# A nanobody against a Streptomyces MazG-like protein

The starting design is a 122-residue nanobody that sits with all three CDR loops against a largely helical surface of a MazG-like family protein from an unclassified Streptomyces. Structures here are computed rather than measured, as is every judgment that a substitution strengthens, weakens or maintains binding.

Target sequence: MDNVWKTIGALAARFDEHDRERGVEPQESMTLQILKIGEEFGEAAQAVIGAKGTNPRKGHSHTWSDVESEVADVIVTAMVALARMRPDAPAFFAEHLREKSERFL

Starting nanobody: EVQLVESGGGLVQPGGSLRLSCAASGFLFLHYRMSWVRQAPGKGLEWIGRIKDSGSTHYNPSLKSLVTISRDNSKNTLYLQMNSLRAEDTATYYCARRAFFGSGDIGGLDIWGQGTTVTVSS

Co-folded model of the target and the binder:
């Protein structure tokens, strides 16, 4: 898990650098990052619709492998967002998860 | 000012290959999904595919074997590679930006380039 967060941290740093170099205000930068989570959710929903073939004009435009990939992108994007909010994102998330899991595990 | 400028169109023989470019400016290219769309003479718009900031792609199933979309986020440039071109691929090719929360189809594209024309002919 720490190697995953290390990779996420590197991605977060790249986005921070990109926005800083272009003079993007920190609050606008964070707003765009949060909106990106919503867009990834939209891609996942579209993939489910496409995998089920419920759009009569398009048939099966997606596979269930596509669905899995889009869900992974939701996870990556949310982790990047958290890493951009907090330097201690790994510890914060681990504690958050522990608290939630005590009610169900 | 938000701009998308396509280039690389022209005349190509059947069976040939062509790479189109789209230069983006005036917005945070890294944060946006991008698409290619084409319009053959006298026809409607045909969505080609989209690419995320990560490089992850999804294509129109009927065109998937003929096209590859890529992007260079450091250069704010979107690319369309086309291979094994046929006369029916003659069209104006547009790059377009997907609006935040825009649908995954043409209706979700808010900023368009002026297009570059590809003619596939002997």
């Amino acid at each position: 898990m720490d190697n995953v967060w290390k990779t996420i941290g590197a991605l977060a740093a790249r986005f921070d650098e990109h926005d800083r170099e272009r003079g993007v205000e920190p609050q606008e930068s964070m707003t765009l990052q949060i909106l990106k989570i919503g867009e990834e959710f939209g891609e996942a929903a579209q993939a489910v619709i496409g995998a089920k073939g419920t759009n009569p004009r398009k048939g099966h435009s997606h596979t269930w492998s596509d669905v899995e990939s889009e869900v992974a992108d939701v996870i990556v994007t949310a982790m990047v967002a958290l890493a951009r909010m907090r330097p201690d994102a790994p510890a914060f998330f681990a504690e958050h998860l522990r608290e939630k899991s005590e009610r169900f595990l | 000012e938000v701009q998308l400028v396509e280039s690389g169109g022209g005349l190509v023989q059947p069976g040939g290959s062509l790479r189109l470019s789209c230069a983006a400016s005036g917005f945070l290219f890294l944060h946006y999904r991008m698409s290619w769309v084409r319009q053959a003479p006298g026809k409607g718009l045909e969505w080609i595919g989209r690419i995320k900031d990560s490089g992850s792609t999804h294509y129109n199933p009927s065109l998937k074997s003929l096209v590859t979309i890529s992007r260079d986020n450091s250069k704010n440039t979107l690319y369309l590679q086309m291979n094994s071109l046929r006369a029916e691929d003659t069209a104006t090719y547009y790059c377009a930006r997907r609006a935040f929360f825009g649908s995954g189809d043409i209706g979700g594209l808010d900023i368009w380039g002026q297009g570059t024309t590809v003619t596939v002919s002997s």

Numbering is sequential along each chain and follows no antibody scheme. The binder's Arg33, Arg50, Lys52 and Arg98 form salt bridges with an acidic patch made of target Glu39, Glu40, Glu43, Glu70 and Asp73. CDR1 lies along the target from Phe15 to Val24, CDR2 reaches the loop carrying target Ser61 and His62, and two CDR3 phenylalanines cover the helix around target Leu35. Each variant is made from the working design, meaning the best one so far, and is compared with it.

## The acidic patch and its surroundings

The first variant, p.Arg98Gln in CDR3, has a negative predicted effect. The arginine forms a salt bridge with target Glu43, whereas the glutamine cannot be placed reliably. Losing a positive charge beside a carboxylate is the likely cost, and the starting sequence remains the working design.

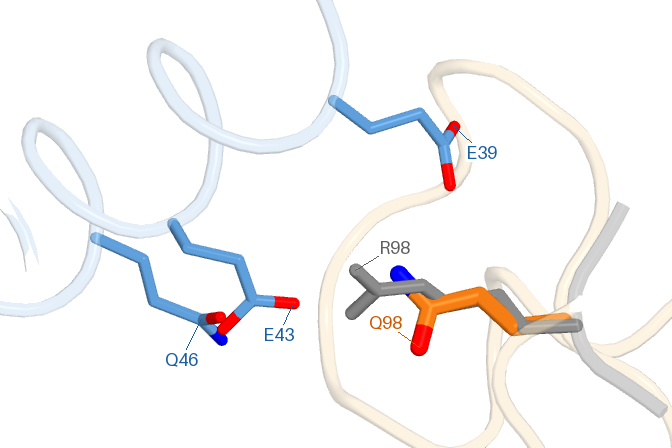
The p.Arg98Gln substitution, with the old side chain in gray, the new one in orange, and target Glu39, Glu43 and Gln46 in blue. Only one of the repeated predictions is pictured each time, with dashes for its possible hydrogen bonds; the description keeps to bonds found in a majority of the models.

For p.Leu30Asp in CDR1, the predicted effect is neutral. Leucine rests against target Phe15 and His18; aspartate instead hydrogen-bonds to His18 and pairs with target Arg22, which loses its contact with binder Leu28. Polar contacts seem to make up for the lost packing, but the substitution is not carried forward.

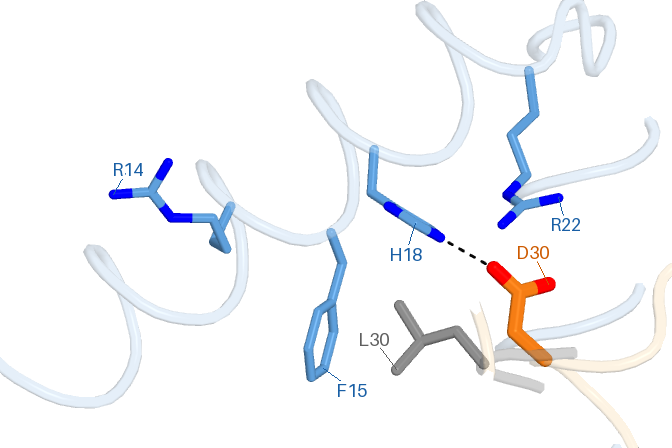
The site of p.Leu30Asp, with target Arg14, Phe15, His18 and Arg22.

The double substitution p.Arg33Tyr/p.Gly104Tyr also leaves predicted binding about where it was. Binder Arg33 gives up salt bridges to target Glu39, Glu40 and Glu43, while its replacement lies against target Lys36, Glu39 and Glu43 and hydrogen-bonds to Glu40. Binder Tyr104 leans on target Gln46, which the glycine only grazes. Those salt bridges appear replaceable, at least within this pair, and neither tyrosine is kept.

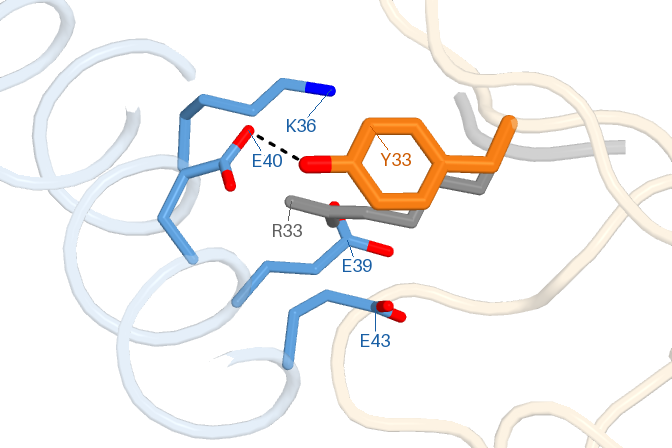
Target Lys36, Glu39, Glu40 and Glu43 around p.Arg33Tyr.

Reversing a CDR2 charge with p.Asp53Arg is neutral in the prediction. The aspartate has mixed surroundings, attracted to target Lys36 but close to the like charge of target Glu40. Arginine leaves both and settles against target Phe15, while binder Leu28 and Leu30 each lose some packing. The gains and losses may simply cancel.

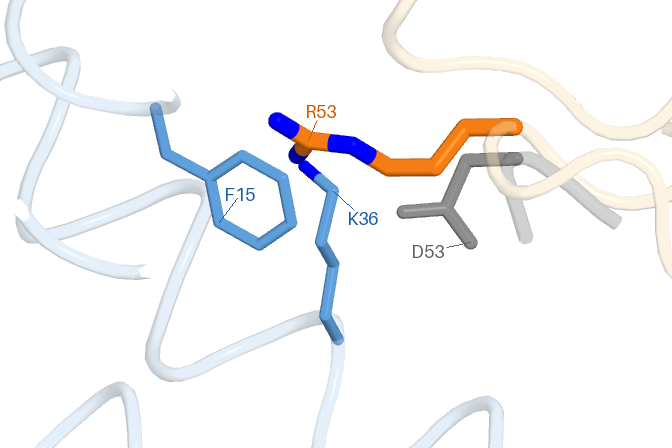
A view of p.Asp53Arg with target Phe15 and Lys36.

Next door, p.Lys52Phe has a negative predicted effect. The lysine bridges to target Glu40, Glu70 and Asp73, and the model finds no dependable position for the phenylalanine. An uncharged ring is presumably a poor substitute for an ammonium group among clustered carboxylates, so the lysine stays.

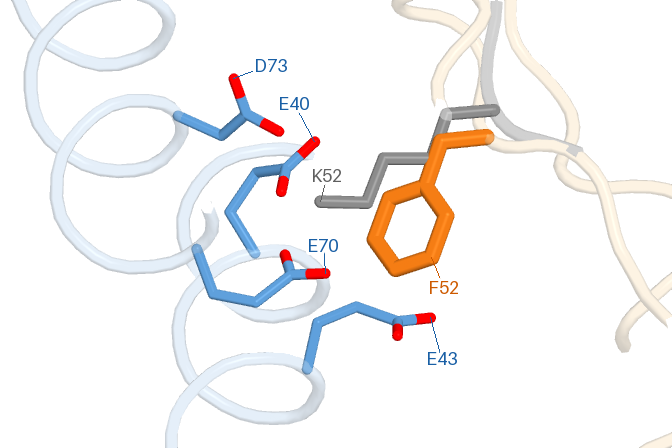
The p.Lys52Phe variant laid onto the earlier design's pose, with target Glu40, Glu43, Glu70 and Asp73.

## CDR3 and the helix around target Glu39

With p.Ala99Arg/p.Phe101His, the predicted effect is neutral. Binder position 99 only brushes target Glu39 with either side chain, so the added charge finds no salt bridge. Histidine at 101 loses the phenylalanine's contact with target Leu35 but keeps the packing against target Gly38 and the backbone hydrogen bond to Glu39. The pair is set aside.

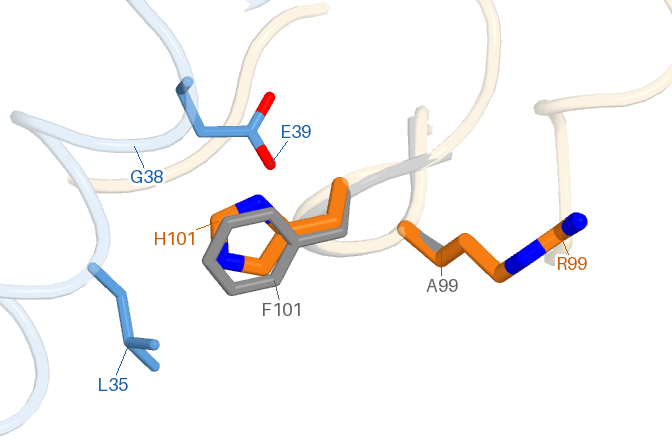
The p.Ala99Arg/p.Phe101His pair beside target Leu35, Gly38 and Glu39.

The prediction for p.Arg50His/p.Arg98Asn is negative. Both arginines pair with target Glu43, binder Arg50 also reaches target Glu70, and neither replacement has a well-defined placement. The result fits a need for positive charge here, although this variant cannot divide the cost between the two substitutions.

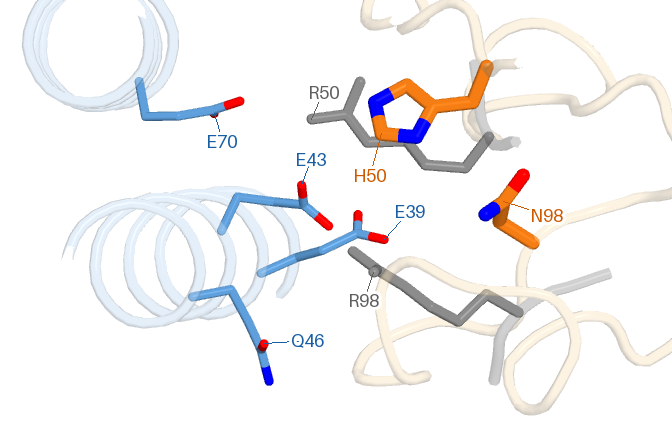
Target Glu39, Glu43, Gln46 and Glu70 around p.Arg50His/p.Arg98Asn.

Predicted binding is essentially unchanged by p.Phe100Met. The ring covers target Leu32, Leu35 and Glu39, whereas methionine touches only the glutamate. Packing from this position onto the two leucines therefore seems to contribute little.

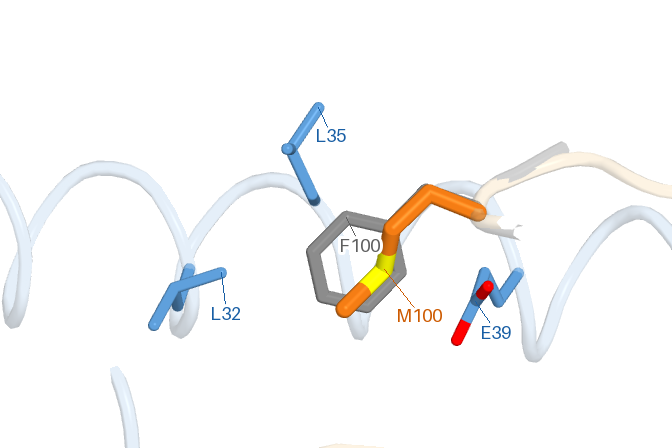
The site of p.Phe100Met, with target Leu32, Leu35 and Glu39.

Removing the neighboring ring with p.Phe101Gly likewise has a neutral predicted effect. Phenylalanine lies on target Leu35 and Gly38 and makes a backbone hydrogen bond to target Glu39. The glycine's placement is uncertain, so the contacts do not explain why the loss is tolerated. The working design is still the starting sequence.

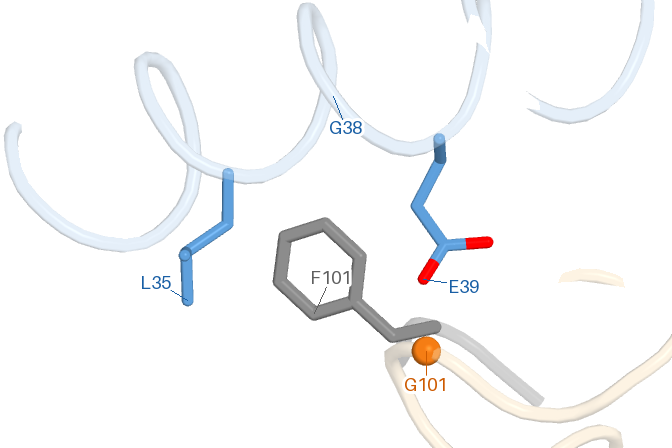
A view of p.Phe101Gly with target Leu35, Gly38 and Glu39.

## The CDR1 site and the glutamates

For p.His31Tyr, the predicted effect is strongly positive. Histidine offers just a hydrogen bond to target Asp19. Tyrosine keeps that partner, adds a hydrogen bond to target Arg84, and nestles among target Phe15, Asp19, Leu32 and Lys36. A longer aromatic side chain with a polar tip appears well matched to a site that mixes hydrophobic surface with charged groups. This variant becomes the working design.

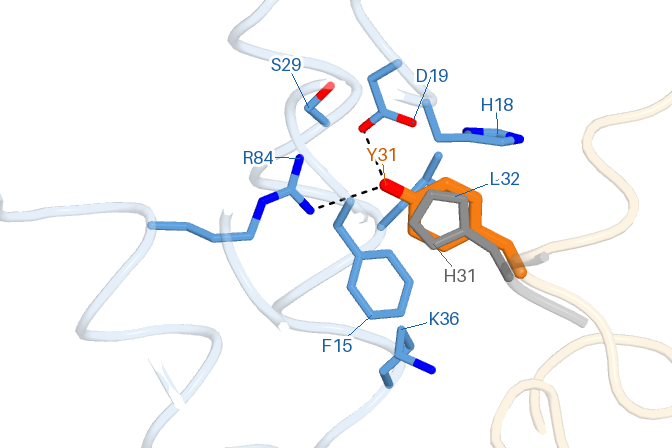
The p.His31Tyr substitution among target Phe15, His18, Asp19, Leu32, Lys36 and Arg84.

On that background, p.Arg50Gln has a negative predicted effect. Salt bridges to target Glu43 and Glu70 give way to a hydrogen bond to Glu43, and binder Lys52 no longer packs against that glutamate. The inference is that a neutral polar group cannot stand in for the charge.

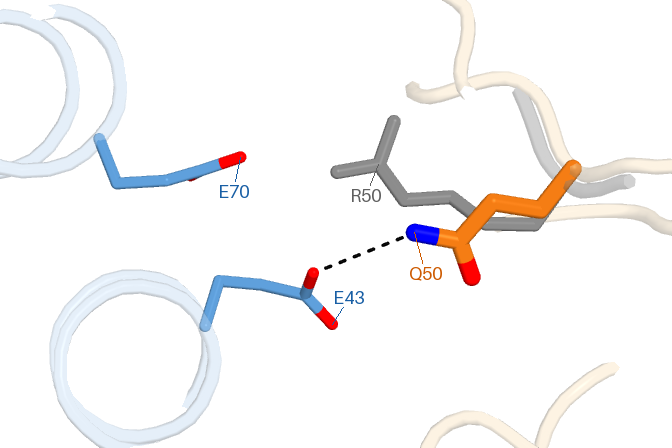
Target Glu43 and Glu70 beside p.Arg50Gln.

The prediction is also negative for p.Leu30Tyr. The new ring exchanges leucine's contact with target Phe15 for one with target Arg22, stays against target His18, and hydrogen-bonds to both His18 and target Asp19. Meanwhile, binder Tyr31 loses its packing against Phe15 and its hydrogen bond to target Arg84. The added contacts may come at the expense of a more valuable neighbor.

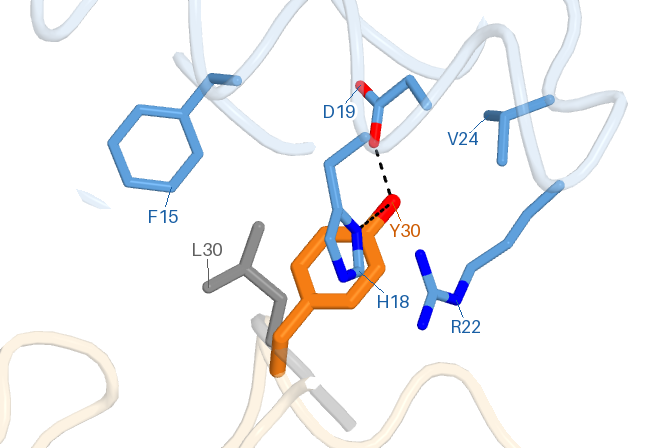
The site of p.Leu30Tyr, with target Phe15, His18, Asp19, Arg22 and Val24.

At the same position, p.Leu30Pro gives a negative predicted effect. Proline still touches target His18 but no longer reaches target Phe15. Aspartate loses that contact too without penalty, albeit before binder Tyr31 is present, so proline's restriction of the loop backbone may also matter. Leucine is retained.

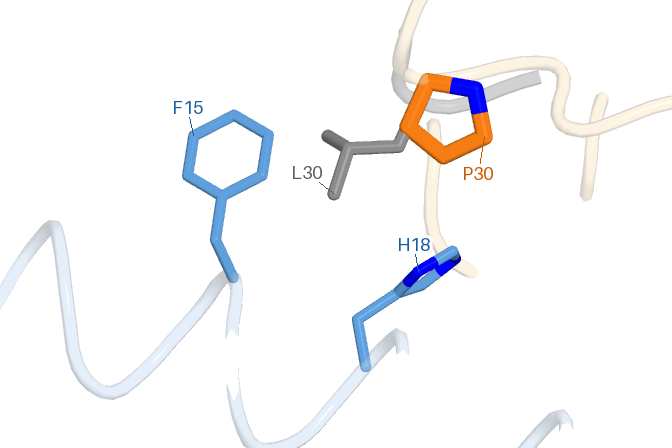
A view of p.Leu30Pro with target Phe15 and His18.

In CDR3, p.Arg98Lys/p.Phe100Arg has a positive predicted effect. The lysine preserves the salt bridge to target Glu43, while the new arginine pairs with target Glu39 and hydrogen-bonds to the backbone of target Leu32, both of which the phenylalanine merely rested against. Elsewhere, binder Arg33 loses its bridges to target Glu39 and Glu40, and binder Leu28 and Phe101 gain packing. A cation plausibly suits this acidic helix, but neither substitution is tested alone, so the credit belongs to the pair. Both enter the working design.

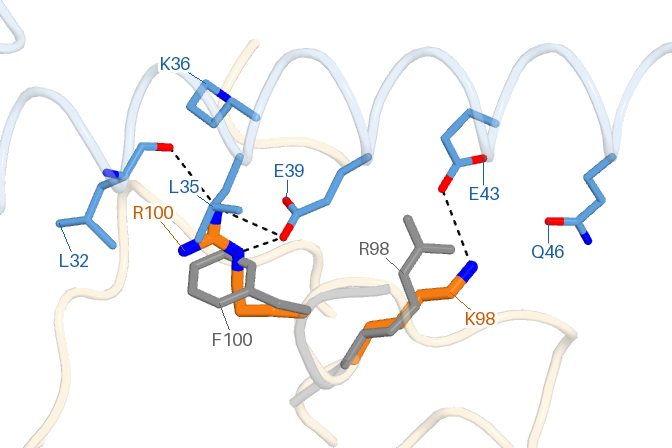
The p.Arg98Lys/p.Phe100Arg pair with target Leu32, Leu35, Lys36, Glu39, Glu43 and Gln46.

Back in CDR1, the predicted effect of p.Tyr31Gln is strongly negative. In the working design, the tyrosine contacts target Phe15, His18, Asp19, Leu32 and Lys36 and hydrogen-bonds to target Asp19 and Arg84. Glutamine scarcely reaches Asp19 and Leu32. Although it can form hydrogen bonds, it apparently lacks the reach and flat surface to fill this site.

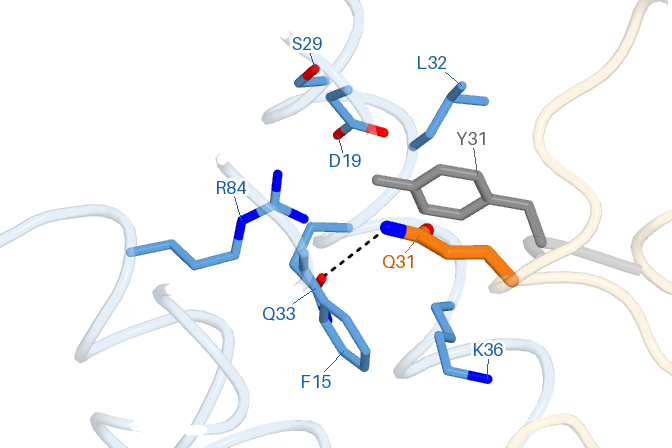
Target Phe15, Asp19, Leu32, Lys36 and Arg84 around p.Tyr31Gln.

## Along CDR2

The p.Asp53Gly variant is neutral for predicted binding. Glycine makes no lasting contact, so the salt bridge to target Lys36 disappears along with the likely repulsion from target Glu40. As with arginine at this position, the aspartate's net contribution looks small, and the working design is unchanged.

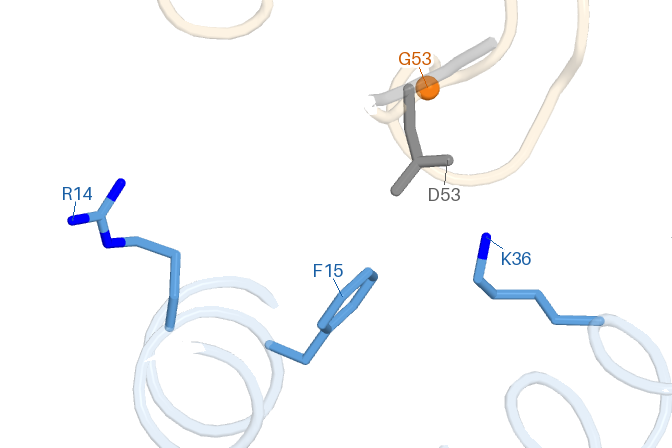
The site of p.Asp53Gly, with target Arg14, Phe15 and Lys36.

With p.His58Leu, the predicted effect is negative. Histidine hydrogen-bonds to target His62 and to the backbone of target Ser61, as well as packing against His62. Leucine keeps only the packing, which suggests that the polar contacts are what count at this loop.

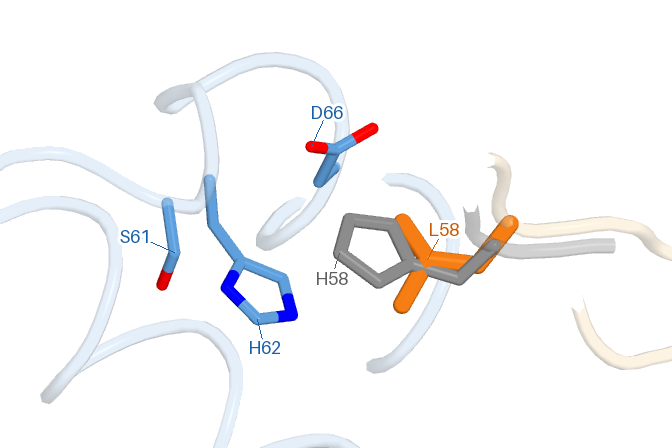
A view of p.His58Leu with target Ser61, His62 and Asp66.

The p.Ser54Leu substitution has a positive predicted effect. Serine has no consistent partner, whereas leucine reaches target Leu11 and Phe15, and binder Ser56 gains a hydrogen bond to target Asp73. Covering this hydrophobic surface is the probable benefit, even though binder Leu28 slips off target His18. The new leucine joins the working design.

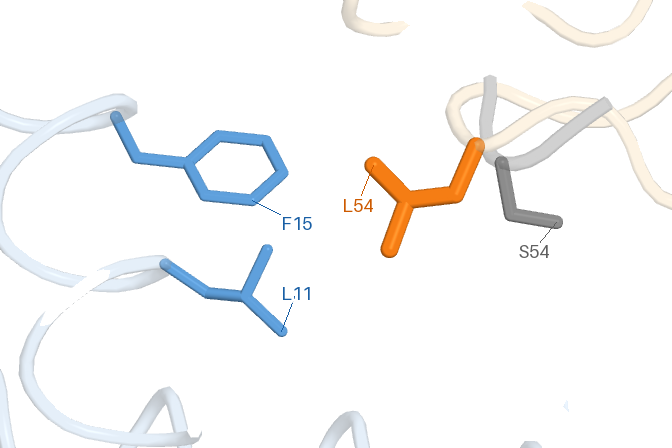
Target Leu11 and Phe15 beside p.Ser54Leu.

For p.Ser56Asn, the prediction is neutral. Asparagine keeps serine's hydrogen bond to target Asp73, packs against that residue, and adds a hydrogen bond to target Ser69. The extra contacts may only repay the cost of removing water from the amide, and serine stays.

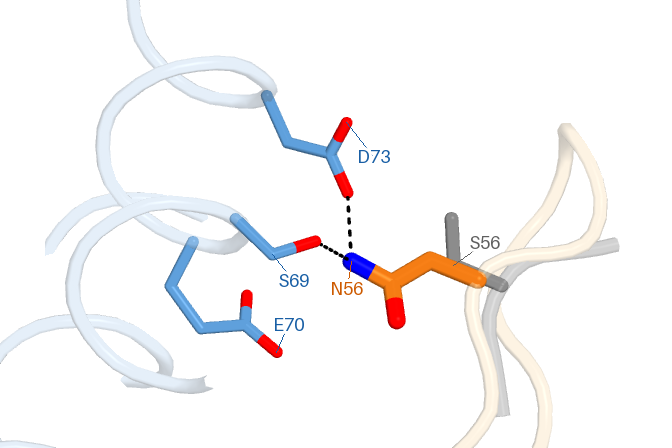
The site of p.Ser56Asn, with target Ser69, Glu70 and Asp73.

## The whole interface

The best design of the series carries p.His31Tyr/p.Ser54Leu/p.Arg98Lys/p.Phe100Arg. Relative to the start, the combined predicted effect is strongly positive, and the interface is modelled with confidence.

Final nanobody: EVQLVESGGGLVQPGGSLRLSCAASGFLFLYYRMSWVRQAPGKGLEWIGRIKDLGSTHYNPSLKSLVTISRDNSKNTLYLQMNSLRAEDTATYYCARKARFGSGDIGGLDIWGQGTTVTVSS

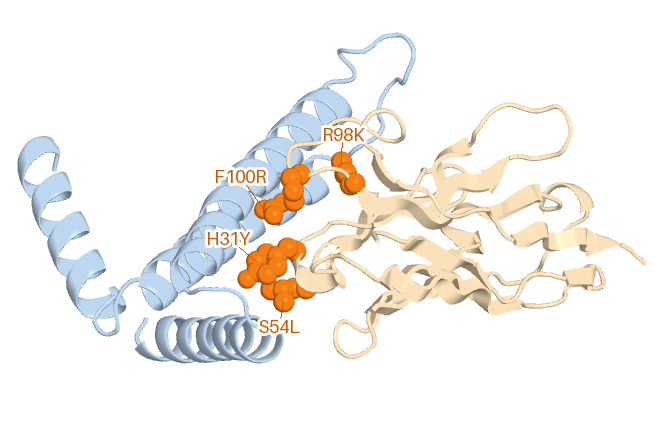
The final complex, with the target in pale blue, the binder in pale orange, and side chains that differ from the start as orange spheres.

The predictions most clearly favor tyrosine at binder position 31, where the ring can pack against target Leu32 and Lys36 while hydrogen bonds reach target Asp19 and Arg84. They also favor positive charge facing the acidic patch: arginine at binder position 50, lysine at 52 and a basic residue at 98, with Lys98 and Arg100 preferred as a pair. Around these, they favor binder Leu54 over target Leu11 and Phe15, a hydrogen-bonding histidine at binder position 58, and leucine at 30 beside the tyrosine.

Binder positions 33, 53, 56 and 101 tolerate the substitutions tried, as do 99 and 104, although some are tested only in pairs. The changes to avoid in the binder, by these predictions, are removing the charge at 50, 52 or 98, exchanging the hydrogen bonds at 58 for packing alone, placing tyrosine or proline at 30 next to Tyr31, and above all trading that tyrosine for a smaller polar side chain.